The target is a DUF4351 domain-containing protein from an unclassified Synechocystis, possibly a single domain of it.

Target sequence: MLQGIERGQKSLLLKQIRHRFGELNAVNLSRIDILTVPQLEQLGEVLLDCSDFAELEQWLAAQSETPERKI

Starting nanobody, numbered sequentially along the chain: QVQLQESGGGLVQAGGSLRLSCAASGRTFSISLVAWFRQTPGKEREFVAAILMRDDYLLYADSVKGRLTISRGNAKNTVSLQMNVLKPDDTAVYYCAATVIDGGRPDVYWGQGTQVTVSS

This is the structural model for those sequences.
């Protein structure tokens, strides 16, 4: 159940990003692949609000820099 | 960390088929994504296809959709790219790429590339 929902959210978001901004590089594909369900929901909101790919890429990079590094 | 070796390239007539293989060695269980890119001289590398290893989710560039198929290979630690109905525009060096994520920016590893030439 949860894996199916996560897969569906990821699939839809990847399709939207690629449609709007073109193909992703390997780094950004990997960043999206590892997002949790709450992060995928946040990505959906970010995608609606961002004006260009650089803003989206900055958000993706920030998710990969986890709080564990600060602890 | 991870070493990648492409194989299966060559010369083929338009309409023909080739099967590329990407063999990984080293810390292969840490690979999160395997992708194929291609490049012609003077241009940037172009995305072709990817497989996200966690759930086998597949991605294809629009230019190759329906003609190229990425899959796990028959041999251990391999990924294959089946290339059908090849066109002269598919001529390029094909690179396999793999990513590893261990907190922070993903590390990307590249193979040396394999030449695919499609004659008209």
């Amino acid at each position: 159940m949860l894996q199916g929902i996560e897969r569906g959210q990821k699939s839809l978001l990847l399709k939207q990003i690629r449609h709007r901004f073109g193909e992703l590089n390997a780094v950004n594909l990997s960043r999206i692949d590892i997002l949790t369900v709450p992060q995928l929901e946040q990505l959906g909101e970010v995608l609606l609000d961002c004006s260009d790919f650089a803003e989206l890429e900055q958000w993706l990079a920030a998710q990969s820099e986890t709080p564990e590094r600060k602890i | 960390q991870v070493q990648l070796q492409e194989s299966g390239g060559g010369l083929v007539q338009a309409g023909g088929s080739l099967r590329l293989s990407c063999a990984a060695s080293g810390r292969t269980f840490s690979i999160s994504l395997v992708a194929w890119f291609r490049q012609t001289p003077g241009k940037e590398r172009e995305f072709v296809a990817a497989i996200l290893m966690r759930d086998d989710y597949l991605l294809y560039a629009d230019s190759v959709k329906g003609r190229l198929t990425i899959s796990r290979g028959n041999a251990k630690n391999t990924v294959s790219l089946q290339m059908n109905v090849l066109k002269p525009d598919d001529t390029a060096v094909y690179y396999c790429a793999a990513t590893v994520i261990d907190g922070g920016r993903p590390d990307v590893y590249w193979g040396q590339g394999t030449q695919v030439t499609v004659s008209s």

All structures and effects on binding described here come from computation, not experiment.

The first round makes the replacement S32K in the binder's CDR1, where serine only grazes the target's S30 and D33. The variant is far inferior by the score. The model cannot place it on the target with confidence, so its contacts are unknown. Lysine might seem a good partner for D33, but a long side chain may not fit this close to the target's helix.

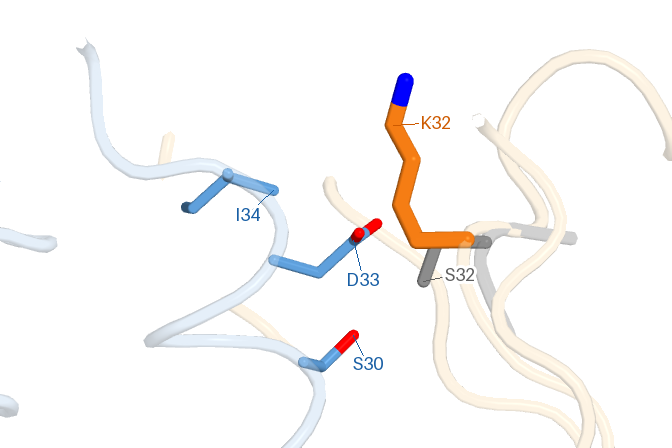
S32K beside target S30, D33 and I34, with the old side chain in gray, the new one in orange and target residues in blue. Dashes in these pictures mark polar contacts in a single prediction; a bond that most other predictions lack is treated as absent in the text.

Again from the starting design, G104S changes a CDR3 glycine that lies in faint contact with the target's S64. This is expected to reduce affinity, and no reliable binding pose emerges. So slight a contact explains little, though the loop may need a backbone conformation that glycine adopts more easily than serine.

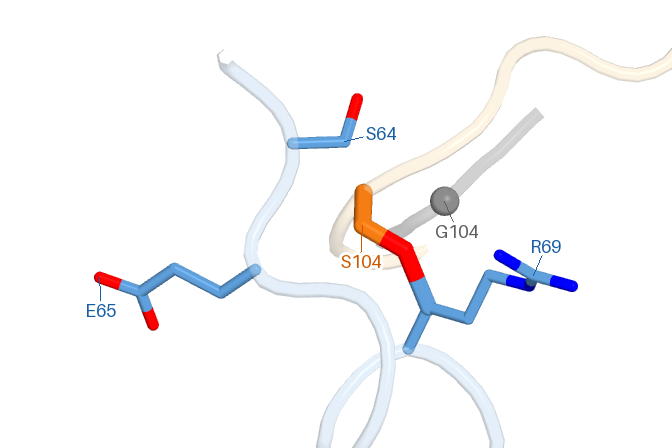
G104S, shown with target S64, E65 and R69.

In CDR2, D55N replaces an aspartate that forms salt bridges with the target's R7 and K10, hydrogen-bonds to R7 through its backbone, and sits near the like-charged target D33. The replacement is predicted to destabilize the complex severely, leaving the binder's position uncertain. Asparagine is nearly the same size as aspartate but neutral, which suggests that attraction to the two basic residues outweighs any repulsion from D33.

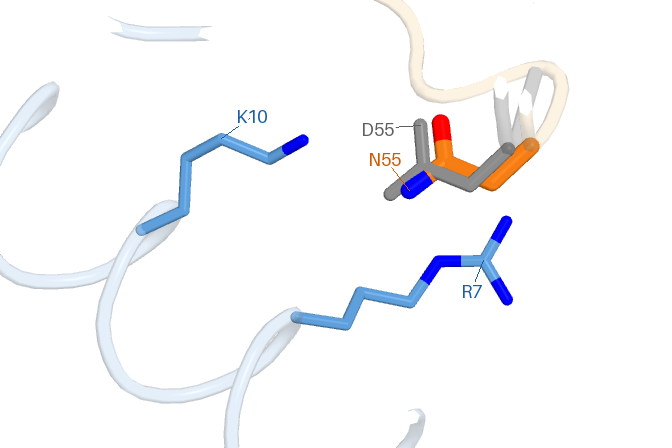
D55N laid onto the earlier design's pose, next to target R7 and K10.

D55Y puts an aromatic ring in place of the same aspartate between the target's R7 and K10. By the model, this variant is much less likely to bind, and it has no dependable pose. Tyrosine can pack against arginine and lysine, but that apparently cannot make up for the missing charge.

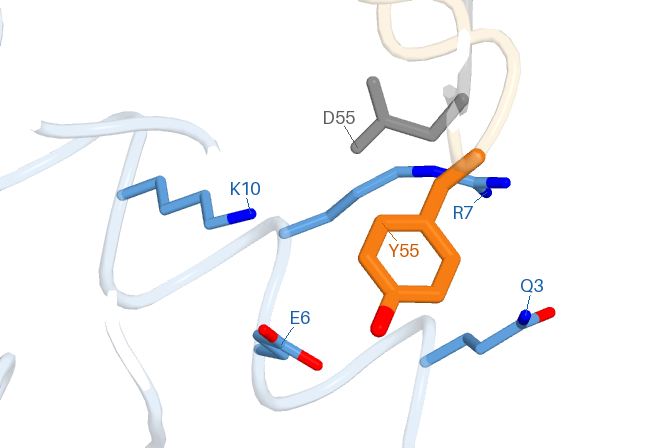
D55Y among target Q3, E6, R7 and K10.

The next round makes P106I in CDR3, where proline rests against the target's V27, S30 and R31. The replacement is expected to enhance affinity and becomes part of the baseline. Isoleucine touches the same three residues, so no new partner accounts for the gain. Its branched hydrocarbon may fit more closely against V27 and the nonpolar stem of R31.

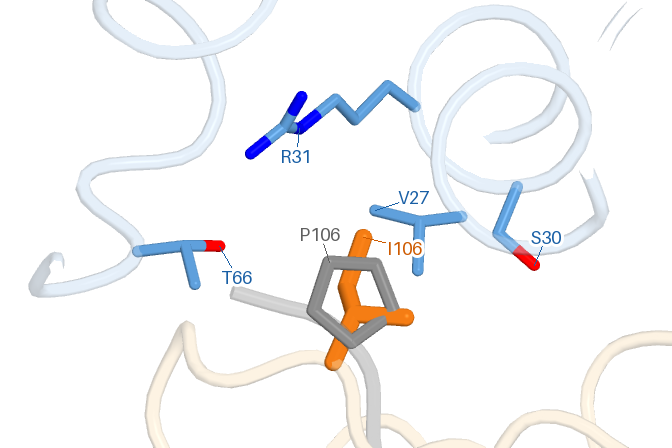
P106I with target V27, S30, R31 and T66.

Also in CDR3, T99V replaces a threonine that packs against the target's A26 and S30 and hydrogen-bonds to S30. The result is far inferior to the baseline by the score, with no well-defined complex. Valine has almost the shape of threonine but carries a methyl in place of the hydroxyl, so loss of the hydrogen bond is the likely cause.

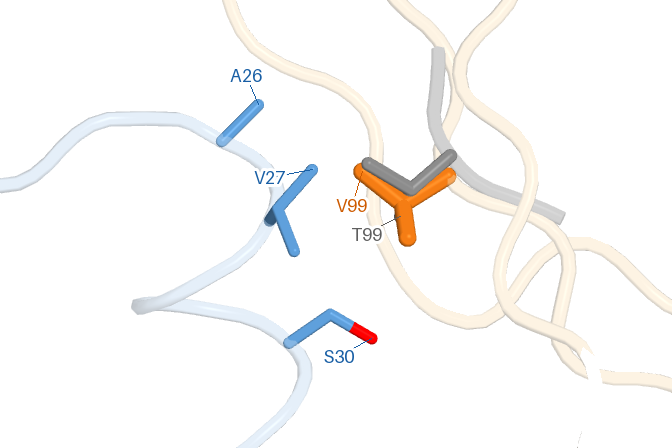
T99V near target A26, V27 and S30.

I106L exchanges the binder's isoleucine, in contact with target V27, S30 and R31, for its isomer. A large drop in affinity is predicted, and the model no longer settles on a pose. The two residues are equally large and similarly hydrophobic, but leucine branches one carbon farther from the backbone. The site therefore seems sensitive to shape.

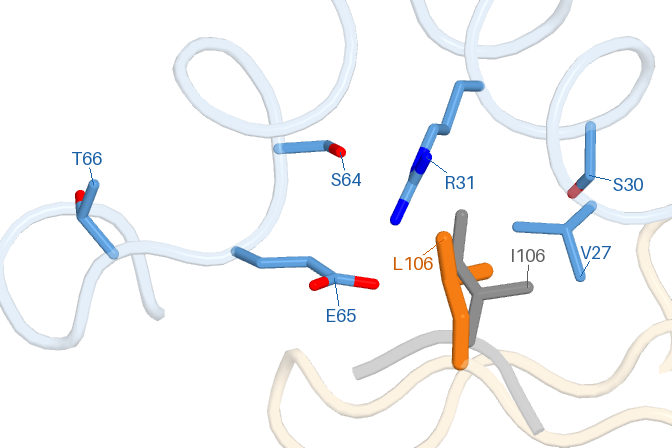
I106L with target V27, S30, R31, S64, E65 and T66.

In CDR1, L33G removes a side chain that lies against the target's L29 and S30. This is predicted to destabilize the complex greatly, and the variant cannot be positioned reliably. Glycine probably leaves the nonpolar surface of L29 uncovered, and it may also loosen the loop.

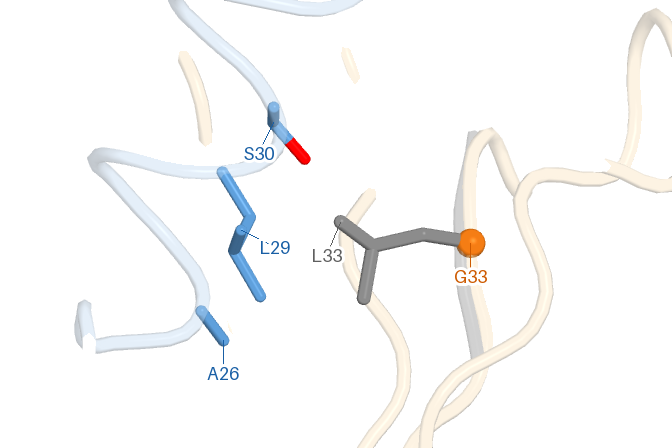
L33G laid onto the earlier design's pose, beside target A26, L29 and S30.

I106G likewise removes the CDR3 side chain that covers target V27, S30 and R31. The variant is less likely to bind, by the model. Glycine only brushes V27 and R31, and the binder's L52 loses contact with target K10. Other contacts appear: binder D62 forms a salt bridge with target R18, binder I101 meets target S30, and the backbone of binder G104 hydrogen-bonds to target R31. These may soften the loss, and the comparison with leucine suggests that a gap here costs less than a poorly fitting side chain.

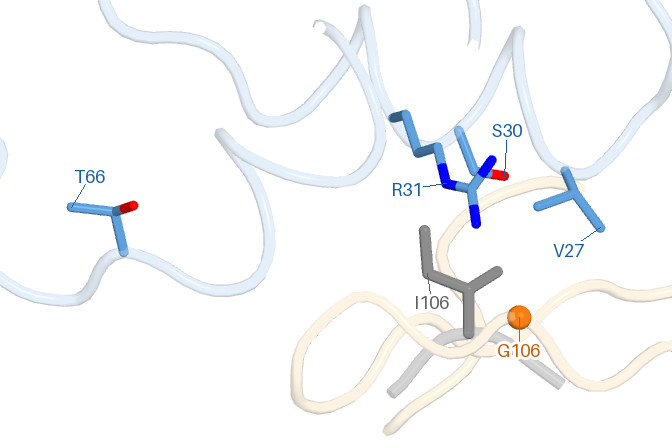
I106G with target V27, S30, R31 and T66.

L33H substitutes an imidazole ring for the binder leucine that touches target L29 and S30. Affinity is expected to fall sharply, and the predicted pose is too uncertain to interpret. A flat, polar ring is plausibly a poor match for a spot that an aliphatic side chain had filled.

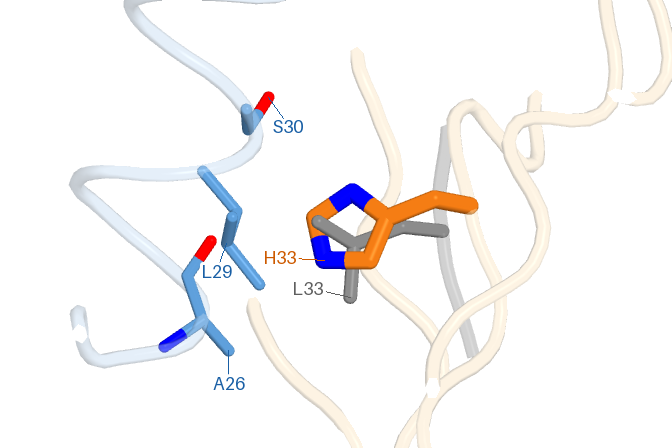
L33H next to target A26, L29 and S30.

With I106R, a long, positively charged side chain takes over from the isoleucine on target V27, S30 and R31. By the score it is far inferior, and it yields no trustworthy complex. Arginine may be too long for the site, and it would bring its charge close to that of R31.

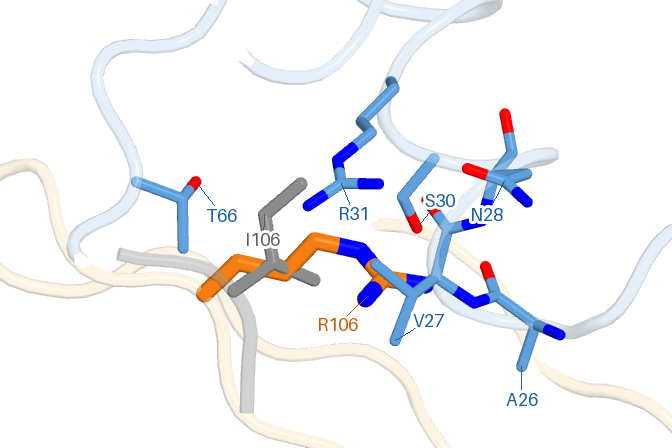
I106R laid onto the earlier design's pose, with target A26, V27, N28, S30, R31 and T66.

L33V shortens the CDR1 leucine on target L29 and S30 by one carbon. The replacement is predicted to stabilize the complex and joins I106 in the baseline. Valine keeps both contacts, while the neighboring binder S32 gains a hydrogen bond to target D33. The binder's L52 stops packing on target K10, and its R54 is no longer close to that like charge. A more compact hydrophobic residue may let CDR1 sit better against the helix.

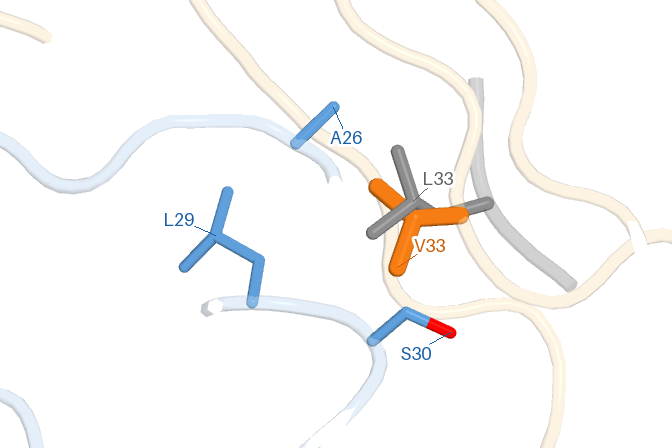
L33V beside target A26, L29 and S30.

D55E lengthens the CDR2 aspartate, which in this baseline has a salt bridge to target K10, a backbone hydrogen bond to target R7 and a like-charged neighbor in target D33. The replacement is expected to reduce affinity. Glutamate keeps both bonds, but its carboxylate now lies near the target's E6 instead of D33. It costs less than the neutral residues did in their rounds, so charge seems to matter most, with the shorter aspartate placing that charge better.

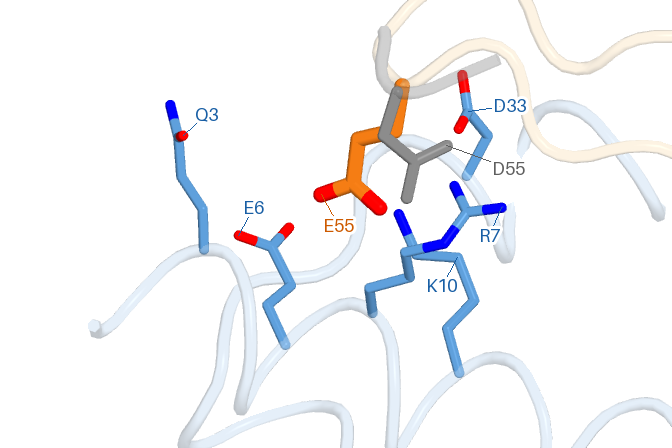
D55E among target Q3, E6, R7, K10 and D33.

V33A trims the binder valine that contacts target L29 and S30 to a single methyl group. The model finds this variant far less likely to bind and gives it no secure pose. The advantage of valine over leucine evidently does not extend to still smaller residues, perhaps because alanine cannot reach enough of L29.

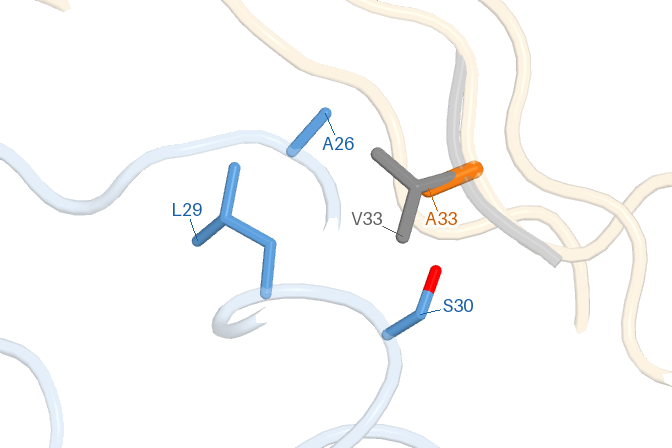
V33A near target A26, L29 and S30.

In CDR3, V108E replaces a valine that now makes only marginal contact with the target's V27. The variant is superior by the score, and E108 is carried forward. Glutamate packs against V27, presumably through its methylene groups, and forms no salt bridge with the target. On the binder, V33 gains contact with target A26, T99 with target V27, and L52 once more with target K10. Meanwhile binder S32 loses its hydrogen bond to target D33, and binder L59 leaves target L14. The benefit may come from this small resettling of the interface more than from the charge.

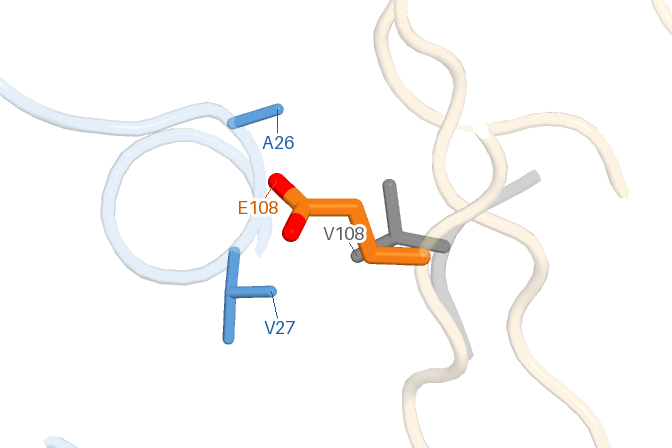
V108E with target A26 and V27.

G103N adds a side chain to a CDR3 glycine that just skims the target's P67. Predicted affinity is essentially unchanged, and the baseline keeps glycine. Asparagine makes no consistent contact with the target and probably faces solvent, where it neither helps nor hinders.

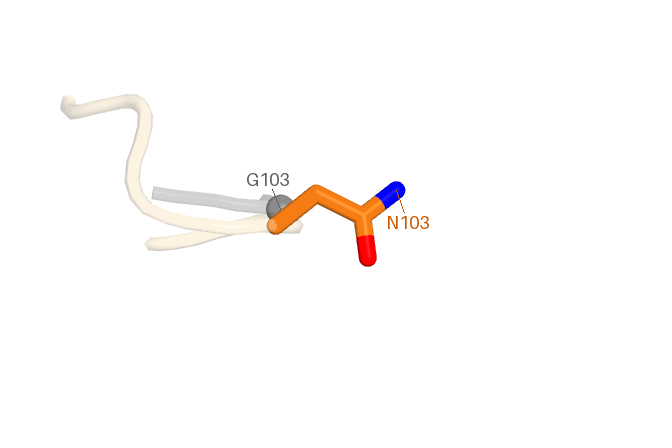
G103N, with no target residue near enough to be drawn.

Y57H replaces a CDR2 tyrosine that lies across the target's R7, K10, S11 and L14 and hydrogen-bonds to S11. This is predicted to destabilize the complex. Histidine retains only the packing against S11, without the hydrogen bond, and binder L52 loses contact with target K10. The smaller ring seems unable to span the same stretch of helix.

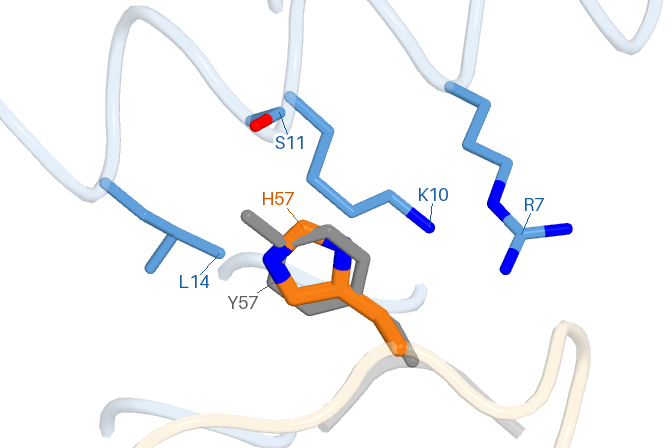
Y57H against target R7, K10, S11 and L14.

V33I adds one carbon to the binder valine, which now nestles against target A26, L29 and S30. The variant is inferior by the score. Isoleucine still touches A26 and L29 but no longer packs on S30. Since valine also outscored leucine, the space appears to hold a larger aliphatic residue only at some cost in fit.

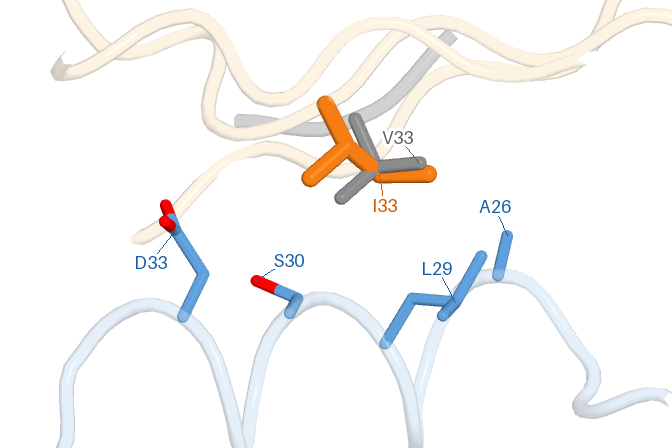
V33I with target A26, L29, S30 and D33.

V33S puts a small hydroxyl-bearing residue in place of that valine on target A26, L29 and S30. It is expected to reduce affinity greatly, and the model finds no convincing placement for the binder. Like glycine and alanine, serine probably offers too little nonpolar surface.

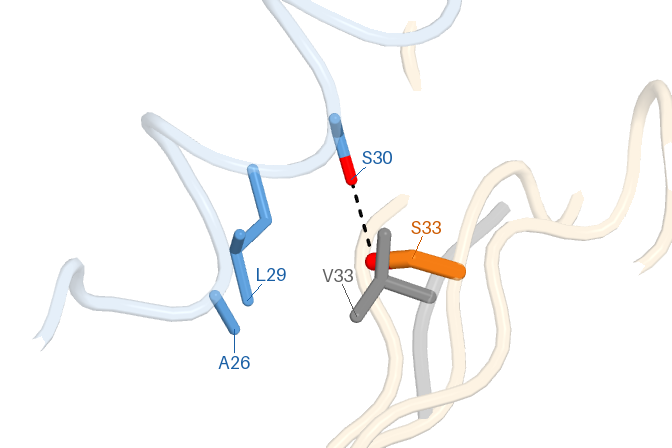
V33S beside target A26, L29 and S30.

The best design overall carries L33V, P106I and V108E. By the model it is far more likely to bind than the starting nanobody, and its interface is predicted with confidence.

Final sequence: QVQLQESGGGLVQAGGSLRLSCAASGRTFSISVVAWFRQTPGKEREFVAAILMRDDYLLYADSVKGRLTISRGNAKNTVSLQMNVLKPDDTAVYYCAATVIDGGRIDEYWGQGTQVTVSS

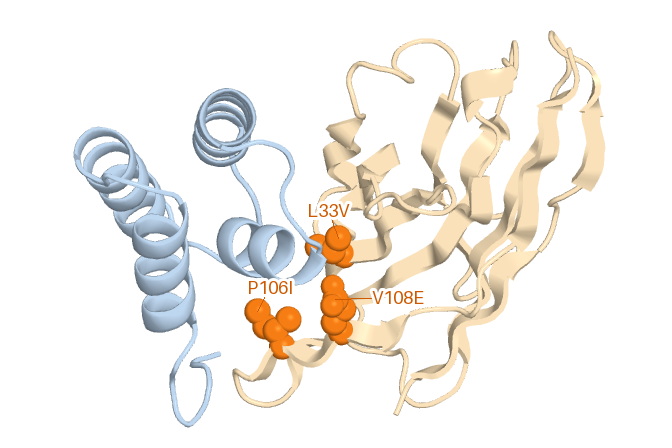
The final complex, with the target in pale blue, the binder in pale orange and the side chains that differ from the start as orange spheres.

The predictions favor a binder that engages two regions of this target. On the helix running from target E6 to R18, they favor aspartate at binder position 55 to pair with R7 and K10, and tyrosine at 57 to cover the surface from R7 to L14 and hydrogen-bond to S11. Neutral residues at 55 are heavily penalized, while glutamate there and histidine at 57 carry smaller costs. The binder's R54 salt bridge to target E6 and its Y60 backbone hydrogen bond to target R18 persist, though neither was tested by replacement.

On the patch formed by target A26, V27, L29, S30 and R31, the predictions favor closely fitted side chains branched at the beta carbon: valine at binder position 33, isoleucine at 106, and threonine at 99, whose hydroxyl can bond to S30. Glutamate is preferred to valine at 108, beside V27. At 33, tiny or polar residues are the ones most to avoid, and larger aliphatic ones also score below valine. At 106, leucine and arginine fare worse than even glycine. The model also favors keeping serine over lysine at 32 and glycine over serine at 104, whereas position 103 accepts asparagine with no predicted gain.